A binder for this site on muconolactone Delta-isomerase, from Actinomycetes, has to handle grease and charge at once. Small hydrophobic side chains sit among arginines and glutamates along a helical stretch, with strands and loops nearby. Covering the nonpolar patches means coming close to charges that need either a partner or access to water.

The target sequence: MDFLVEIAVALPAGMPVAERAALLERERQRGSELRAAGTLERIWRLPGRLANVGIWTTPDAEALHAALTSLPVWPHAEITVTVLARHPLEGALDGEDRAAG

The starting binder, a nanobody: QVQLQESGGGLVQAGGSLRLSCAASGYLSSDYVEGWYRQAPGKEREFVAAISHDGETGYADSVKGRFTISRDNAKNTVYLQMNSLKPEDTAVYYCAAIDAYFGYESYWGQGTQVTVSS

This is the structural model for those sequences.
């Protein structure tokens, strides 16, 4: 199943840079694992916000929740999830390039 | 895109000093926190020191008071001055620029070996 996930992070005011840097590295490492596993398919920065939006792929909502709560930034995160279904046009676009061959 | 190149590692006696340099090729926006991390054999990589785009610095407890991070914006280079080195500081030292917006994009150097003999 595919999900559109927005993650907005609000760190405590005055968090020391050392603590923030350590958290960022842990977050980077966990995110890299999720990308390698195919769970986090694609991610975009939201300009002007401490936030991102991504396409997450898991078997079900319970697996998605487990993946999201495994993020080191989870305690500081506001998360919005939208379930996605495949649009028929995606198949048509894929066939266009091959038919032109 | 951005490449990071460390230099300044080597072999030094306990109590000695080394200065590591990390030169960045390309533009690093204010969206990145620059820092140093180290990894000793058989251990996980650990945070050493960080500097934010606005110049705030921070250190791991194990190096506080002995190491100093700084940046020369004109040279696009971050430095780690390491004083009073101990054998436990022996590790491969990596410079990194990590996305401050908790994205999963980061740039890492190849690492430079620091060996502190007793």
């Amino acid at each position: 199943m595919d999900f559109l996930v927005e993650i907005a992070v609000a760190l405590p005011a005055g968090m020391p840079v050392a603590e923030r840097a350590a958290l960022l590295e842990r977050e980077r490492q966990r995110g890299s694992e999720l990308r390698a596993a195919g769970t986090l398919e694609r991610i975009w920065r939201l300009p002007g916000r401490l936030a991102n939006v991504g396409i997450w792929t898991t078997p079900d909502a319970e697996a998605l929740h487990a993946a999201l709560t495994s993020l080191p930034v989870w305690p500081h995160a506001e998360i919005t999830v939208t379930v996605l279904a495949r649009h028929p046009l995606e198949g048509a676009l894929d066939g266009e390039d091959r038919a032109a061959g | 895109q951005v490449q990071l190149q460390e230099s300044g590692g080597g072999l030094v006696q306990a109590g000695g000093s080394l200065r590591l340099s990390c030169a960045a090729s390309g533009y690093l926006s204010s969206d990145y926190v620059e820092g140093w991390y180290r990894q000793a054999p058989g251990k996980e990589r650990e945070f050493v020191a960080a500097i934010s785009h606005d110049g705030e610095t921070g250190y791991a407890d194990s190096v506080k008071g002995r190491f100093t991070i700084s940046r020369d914006n004109a040279k696009n280079t971050v430095y780690l001055q390491m004083n009073s080195l101990k054998p436990e500081d022996t590790a491969v030292y990596y410079c990194a620029a990590i996305d401050a917006y908790f994205g999963y994009e980061s740039y890492w150097g190849q690492g430079t070996q620091v060996t502190v003999s007793s």

Residues are numbered sequentially along each chain, without an antibody numbering scheme. Nothing here is measured: every structure and every change in binding comes from a structure prediction model.

At the start, the binder's framework residues Tyr37 and Phe47 lie against the target helix around Ala21, while Glu56 in CDR2 pairs with the target's Arg20. The binder's CDR3 loop reaches toward the target's Leu24 and Leu50. This design is the current lead until another beats it.

The first design mutates Gly58 to Trp in CDR2, and computed binding is essentially unchanged. Glycine only grazes the target's Val17 and Ala18, whereas tryptophan rests on both. But the binder shifts, pulling its Phe47 off the helix and breaking the hydrogen bond from its Glu56 to the target's Val17 backbone. Gains and losses seem to cancel, and the mutation is not kept.

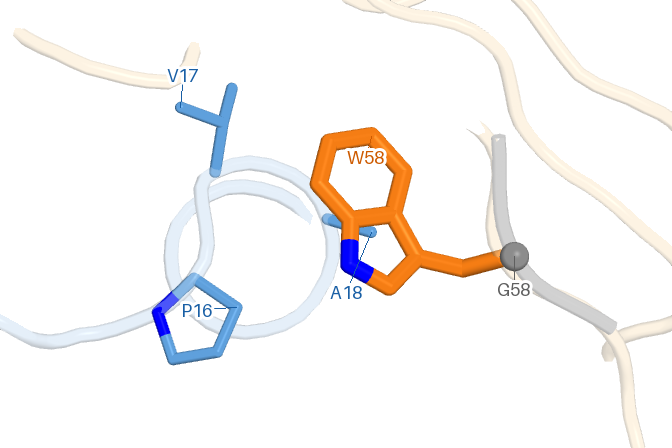
Gly58 to Trp near the target's Val17 and Ala18, with the old binder laid onto the new pose, the old side chain gray, the new one orange and target residues blue. In every panel, a dashed line is a polar contact in that particular model; the description keeps to bonds found in a majority of the models.

Changing Glu56 to Phe along with Ser106 to Gln in CDR3 brings a predicted loss. Phenylalanine cannot reproduce glutamate's salt bridge to the target's Arg20, and Ser106 was only brushing the target's Arg28. The model cannot place this variant reliably, so the blame stays unassigned.

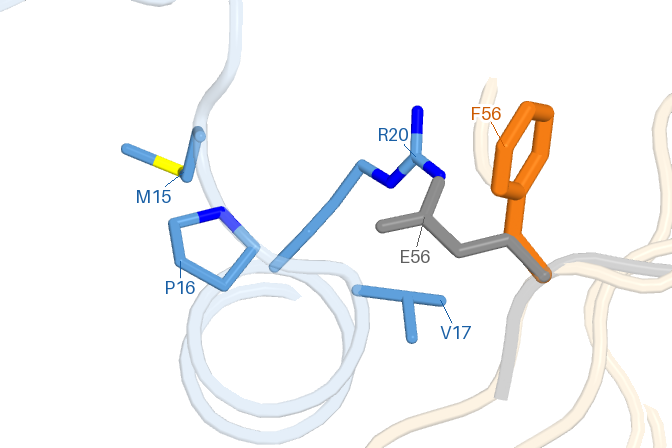
Glu56 to Phe near the target's Val17 and Arg20, with the variant laid onto the earlier design's pose.

With Ile98 to Lys and Phe102 to Val, both in CDR3, predicted affinity falls. Ile98 was lying against the target's Leu24 and Glu25, and Phe102 against a hydrophobic cluster of Val9, Leu11, Leu24, Leu50 and Val73. Adding a charge and removing a ring could each disturb that packing, but no trustworthy pose emerges to tell us.

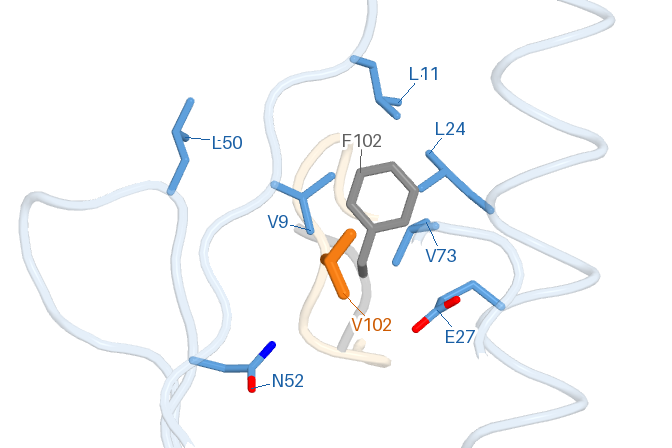
Phe102 to Val, with the target's Val9, Leu11, Leu24, Leu50 and Val73.

Another CDR3 pair, Phe102 to Asp and Tyr104 to Trp, sends computed binding up. Aspartate gives up the hydrophobic cluster and hydrogen bonds to the target's Asn52. Tryptophan keeps tyrosine's hydrogen bond to the target's Glu27 and its packing on Leu40 and Ile43, trading Arg28 for Leu71. Either mutation could be responsible, but a ring at 102 is evidently dispensable here. This becomes the current lead.

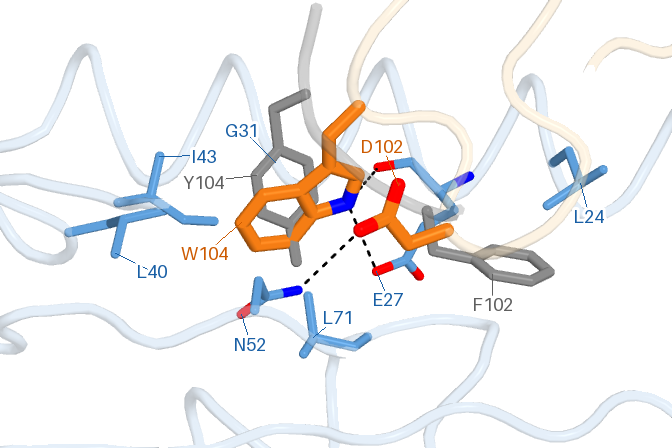
Phe102 to Asp and Tyr104 to Trp, with the target's Glu27, Leu40, Ile43, Asn52 and Leu71.

Ser106 to Gln, now on its own, gives a predicted loss. Serine hardly meets the target's Arg28, and the glutamine variant has no dependable pose, so the contacts offer no explanation. The same mutation may have contributed to the earlier loss alongside Glu56 to Phe.

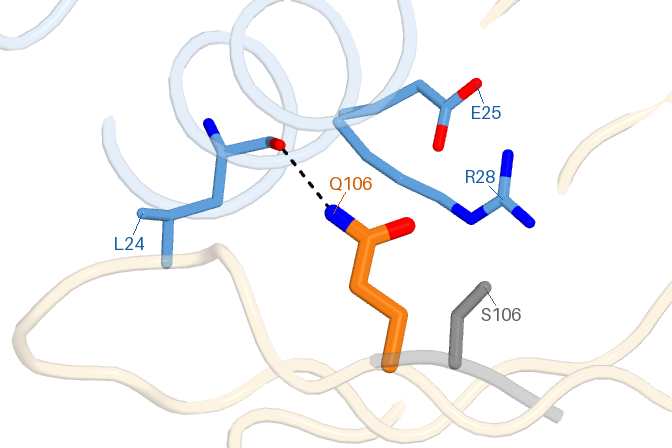
Ser106 to Gln beside the target's Leu24, Glu25 and Arg28.

Combining Gly58 to Ala with Ser106 to Thr makes predicted affinity fall sharply. Each adds just a methyl group at the fringe of the interface, near the target's Val17 and Ala18 in one case and Arg28 in the other. The pose is uncertain, and simple crowding at 58 is a poor explanation, since tryptophan was tolerated there.

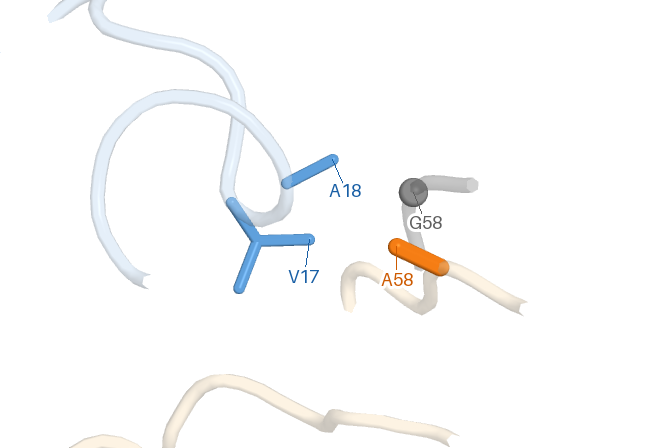
Gly58 to Ala next to the target's Val17 and Ala18.

The single CDR3 mutation Ala100 to Tyr produces a large predicted gain. Alanine only skims the target's Leu11, Arg20 and Leu24. Tyrosine lies against Arg20 and hydrogen bonds to it, with a backbone hydrogen bond as well. That plausibly suits arginine, which offers both a flat surface for a ring and donors for an oxygen.

The rest of the interface adjusts. The binder's Arg45 gains a backbone hydrogen bond with the target's Gln29, and its Asp99 loses a salt bridge to the target's own Arg45. The binder's Asp102 leaves Asn52, and both it and Trp104 now contact that target arginine. This design takes over as the current lead.

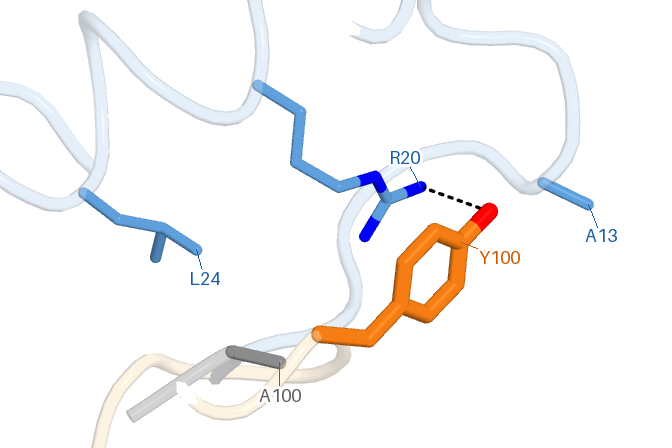
Ala100 to Tyr with the target's Ala13, Arg20 and Leu24.

Next come Val33 to Ala in CDR1 and Tyr59 to Phe in CDR2, and computed binding goes down steeply. Valine's light touch on the target's Val17, Arg20 and Ala21 disappears, while position 59 stays marginal beside Ala18. The binder's Tyr100 also loses a hydrogen bond to Arg20. Less bulk at 33 may loosen that region, though the lost hydroxyl at 59 could matter too.

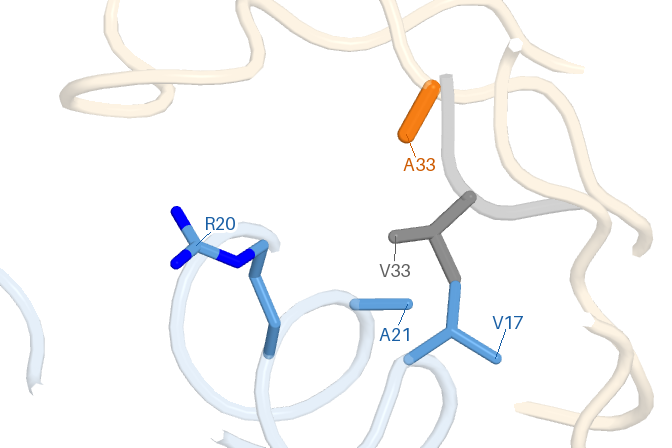
Val33 to Ala facing the target's Val17, Arg20 and Ala21.

For Tyr101 to Leu with Trp104 to Tyr, the result is a predicted loss. Leucine still covers the target's Leu50, and residue 104 moves from the target's Arg45 toward Glu27, Arg28 and Gly31. The binder's Asp102 comes off the target's Val9. The loop appears to rearrange, with no clear culprit.

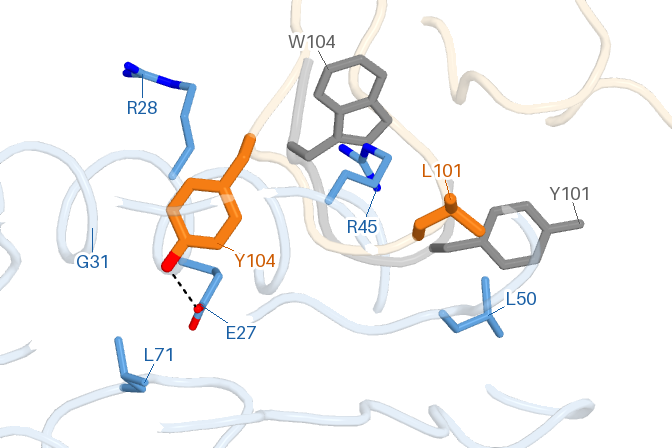
Tyr101 to Leu and Trp104 to Tyr near the target's Glu27, Arg28, Arg45 and Leu50, with the old binder laid onto the new pose.

Predicted affinity falls a long way with Tyr100 to Ala and Tyr101 to Ser. Serine still reaches the target's Leu50 and adds a hydrogen bond to its Arg45, but alanine leaves Arg20 behind. Undoing the tyrosine at 100 is the likely main cost, given its effect alone.

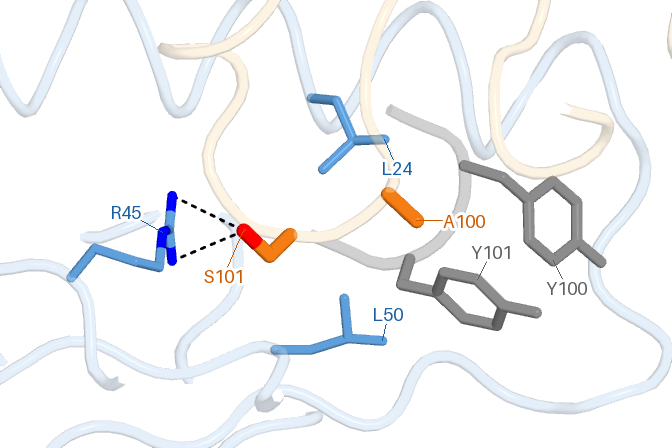
Tyr100 to Ala and Tyr101 to Ser near the target's Leu24, Arg45 and Leu50, with the old binder laid onto the new pose.

Gly58 to Lys together with Tyr100 to Val gives a large predicted loss. Valine has neither ring nor hydroxyl to offer the target's Arg20, and lysine puts a charge beside its nonpolar Val17 and Ala18. Both are plausible liabilities, but the model settles on no clear arrangement.

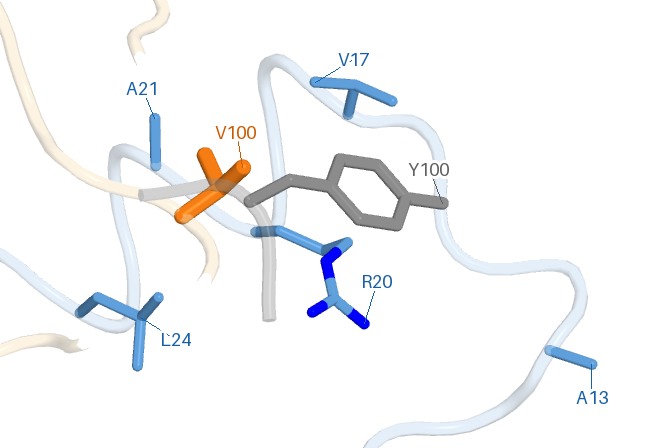
Tyr100 to Val with the target's Val17, Arg20 and Leu24.

When Ser52 to Asp in CDR2 accompanies Tyr100 to Ala, computed binding goes down by a wide margin. Serine was just within reach of the target's Val17, while aspartate presses on it and forms a salt bridge with Arg20. Yet tyrosine's hold on Arg20 is gone, as is the hydrogen bond from the binder's Glu56 to Val17. A charge pair from here apparently cannot stand in for the tyrosine.

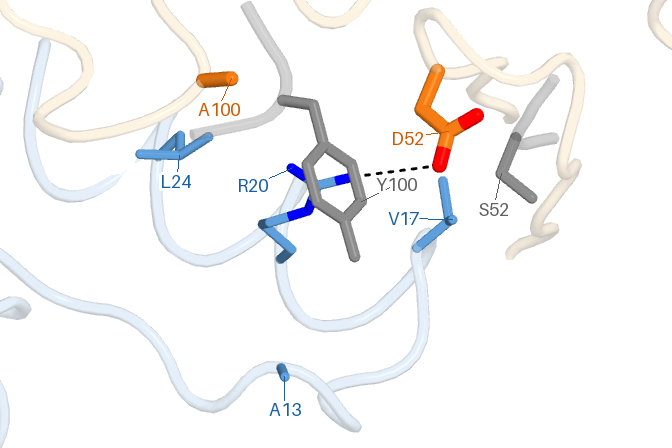
Ser52 to Asp and Tyr100 to Ala around the target's Val17, Arg20 and Leu24.

With Val33 to Phe and Trp104 to Tyr, predicted affinity rises. Where valine made only glancing contact, phenylalanine spreads across the target's Val17, Arg20, Ala21 and Leu24. Tyrosine rests on the target's Arg45 as tryptophan did. The binder's Ala50 now meets the target's Val17, and its Arg45 pairs with the target's Glu25. Better coverage of the helix is an appealing explanation, although neither mutation is tested alone. Both pass into the current lead.

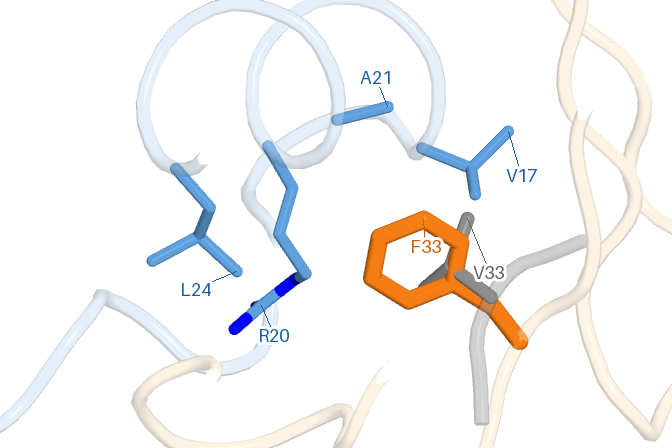
Val33 to Phe over the target's Val17, Arg20, Ala21 and Leu24.

Phe33 to Tyr paired with Tyr101 to Ser leads to a large predicted loss. Both positions keep their target neighbors, the helix for 33 and Leu50 for 101. However, the binder's Tyr37 loses its hydrogen bond to the target's Ala21 backbone, and Tyr100 loses one to Arg20. A hydroxyl on a largely nonpolar patch, or a missing ring in CDR3, could be unsettling the fit.

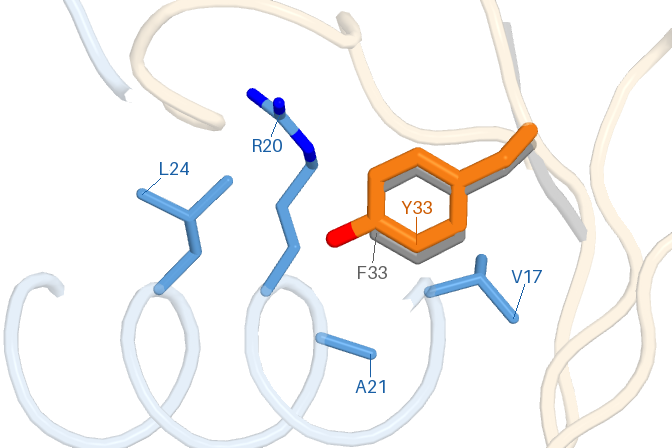
Phe33 to Tyr against the target's Val17, Arg20, Ala21 and Leu24.

Computed binding goes down heavily for Phe33 to Ile with Asp102 to Leu. Isoleucine no longer reaches the target's Leu24. Leucine exchanges the salt bridge to the target's Arg45 for contact with Val9, Asn52 and Val73. The binder shifts and its Tyr37 leaves Ala21 and Glu25, so the added hydrophobic contact at 102 does not seem to cover the costs.

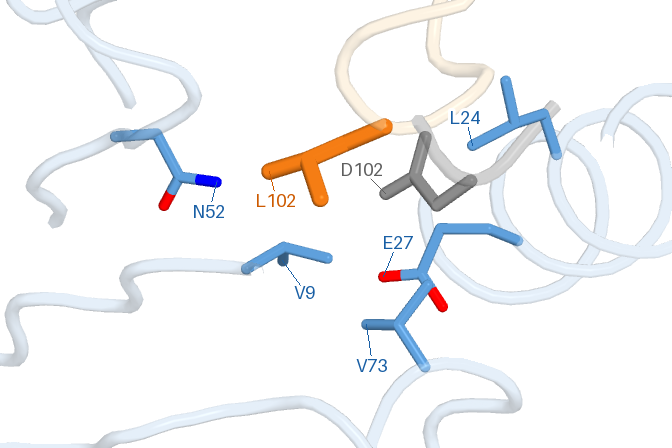
Asp102 to Leu near the target's Val9, Asn52 and Val73, with the old binder laid onto the new pose.

Tyr100 to Ala and Asp102 to Ala together cause a steep predicted loss. Neither alanine stays in contact with the target, so the original side chains' links to its Arg20 and Arg45 both go. The binder's Asp99 picks up that Arg45, apparently without making up the difference.

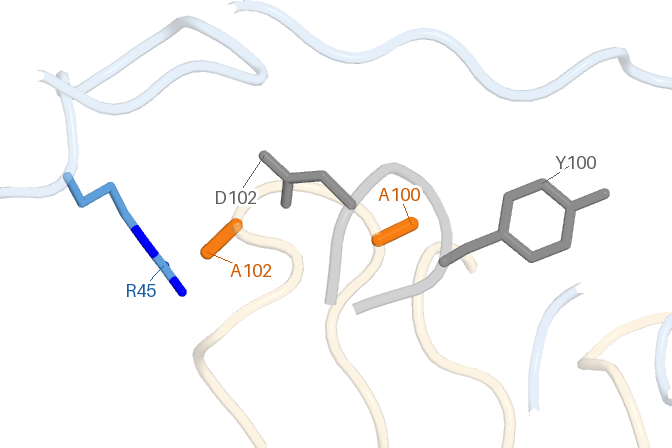
Tyr100 to Ala and Asp102 to Ala with the target's Arg45, the old binder laid onto the new pose.

Ala50 to Tyr, alone in CDR2, makes predicted affinity fall sharply. The alanine methyl already sits against the target's Val17, so there may be no room for a ring. That remains an inference, because the variant's placement is unreliable.

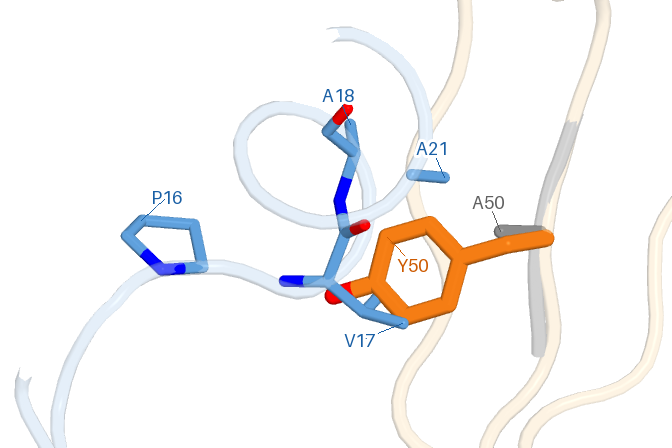
Ala50 to Tyr near the target's Val17, Ala18 and Ala21, with the variant laid onto the earlier design's pose.

Ile51 to Gly in CDR2 with Ser106 to Ala brings a large predicted loss. Before and after, these positions only skirt the target's Val17 and Arg28, respectively. The binder's Tyr104 moves from the target's Arg45 to Glu27, but the contacts explain little. Isoleucine at 51 commonly faces the nanobody core, so glycine may weaken the loop's support.

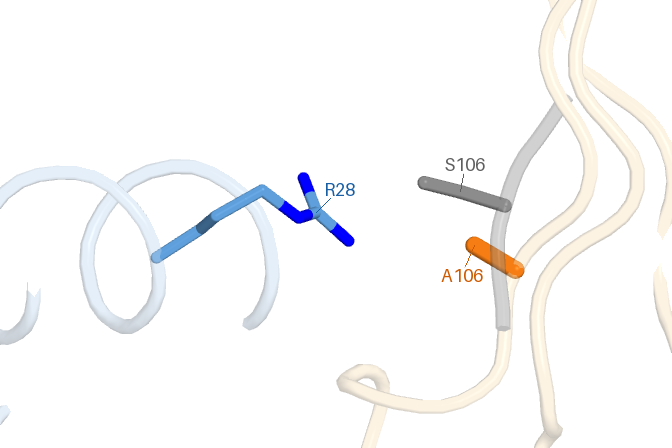
Ser106 to Ala beside the target's Arg28.

The best design overall is the one that introduced Phe33 and restored Tyr104. It differs from the start by Val33 to Phe, Ala100 to Tyr and Phe102 to Asp, with a large predicted gain and a confidently modelled interface.

Its sequence: QVQLQESGGGLVQAGGSLRLSCAASGYLSSDYFEGWYRQAPGKEREFVAAISHDGETGYADSVKGRFTISRDNAKNTVYLQMNSLKPEDTAVYYCAAIDYYDGYESYWGQGTQVTVSS

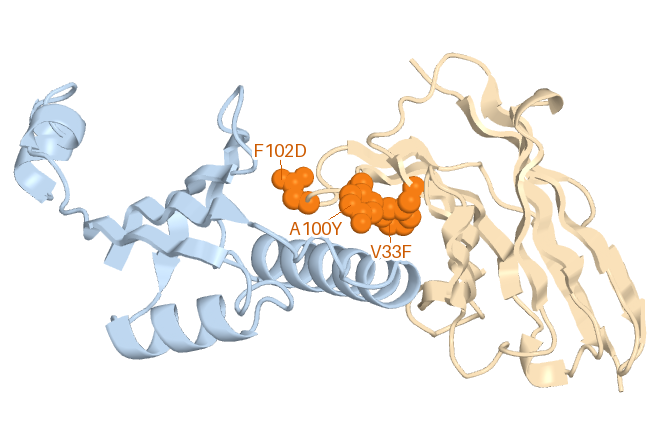
The whole final complex, with the target pale blue, the binder pale orange and side chains that differ from the start as orange spheres.

The predictions favor a binder that covers the target helix while attending to its arginines. The clearest preference is tyrosine at binder position 100, packing against and hydrogen bonding to the target's Arg20. Phenylalanine at 33 is favored over the neighboring nonpolar patch, with small Ala50 beside the target's Val17. The binder's Asp102 and Tyr104 meet the target's Arg45, and Tyr101 covers Leu50, though the evidence for 33, 101, 102 and 104 comes from paired mutations. The binder's Tyr37, Phe47 and Glu56 complete the hold on the helix, with Tyr37 and Glu56 bonding to its backbone.

The predictions argue against small aliphatic residues at 100, tyrosine at 50 and glutamine at 106. They also suggest caution about replacing Ile51 or Ser106 just because they contact the target so little, and about any new contact that pulls the framework off the helix.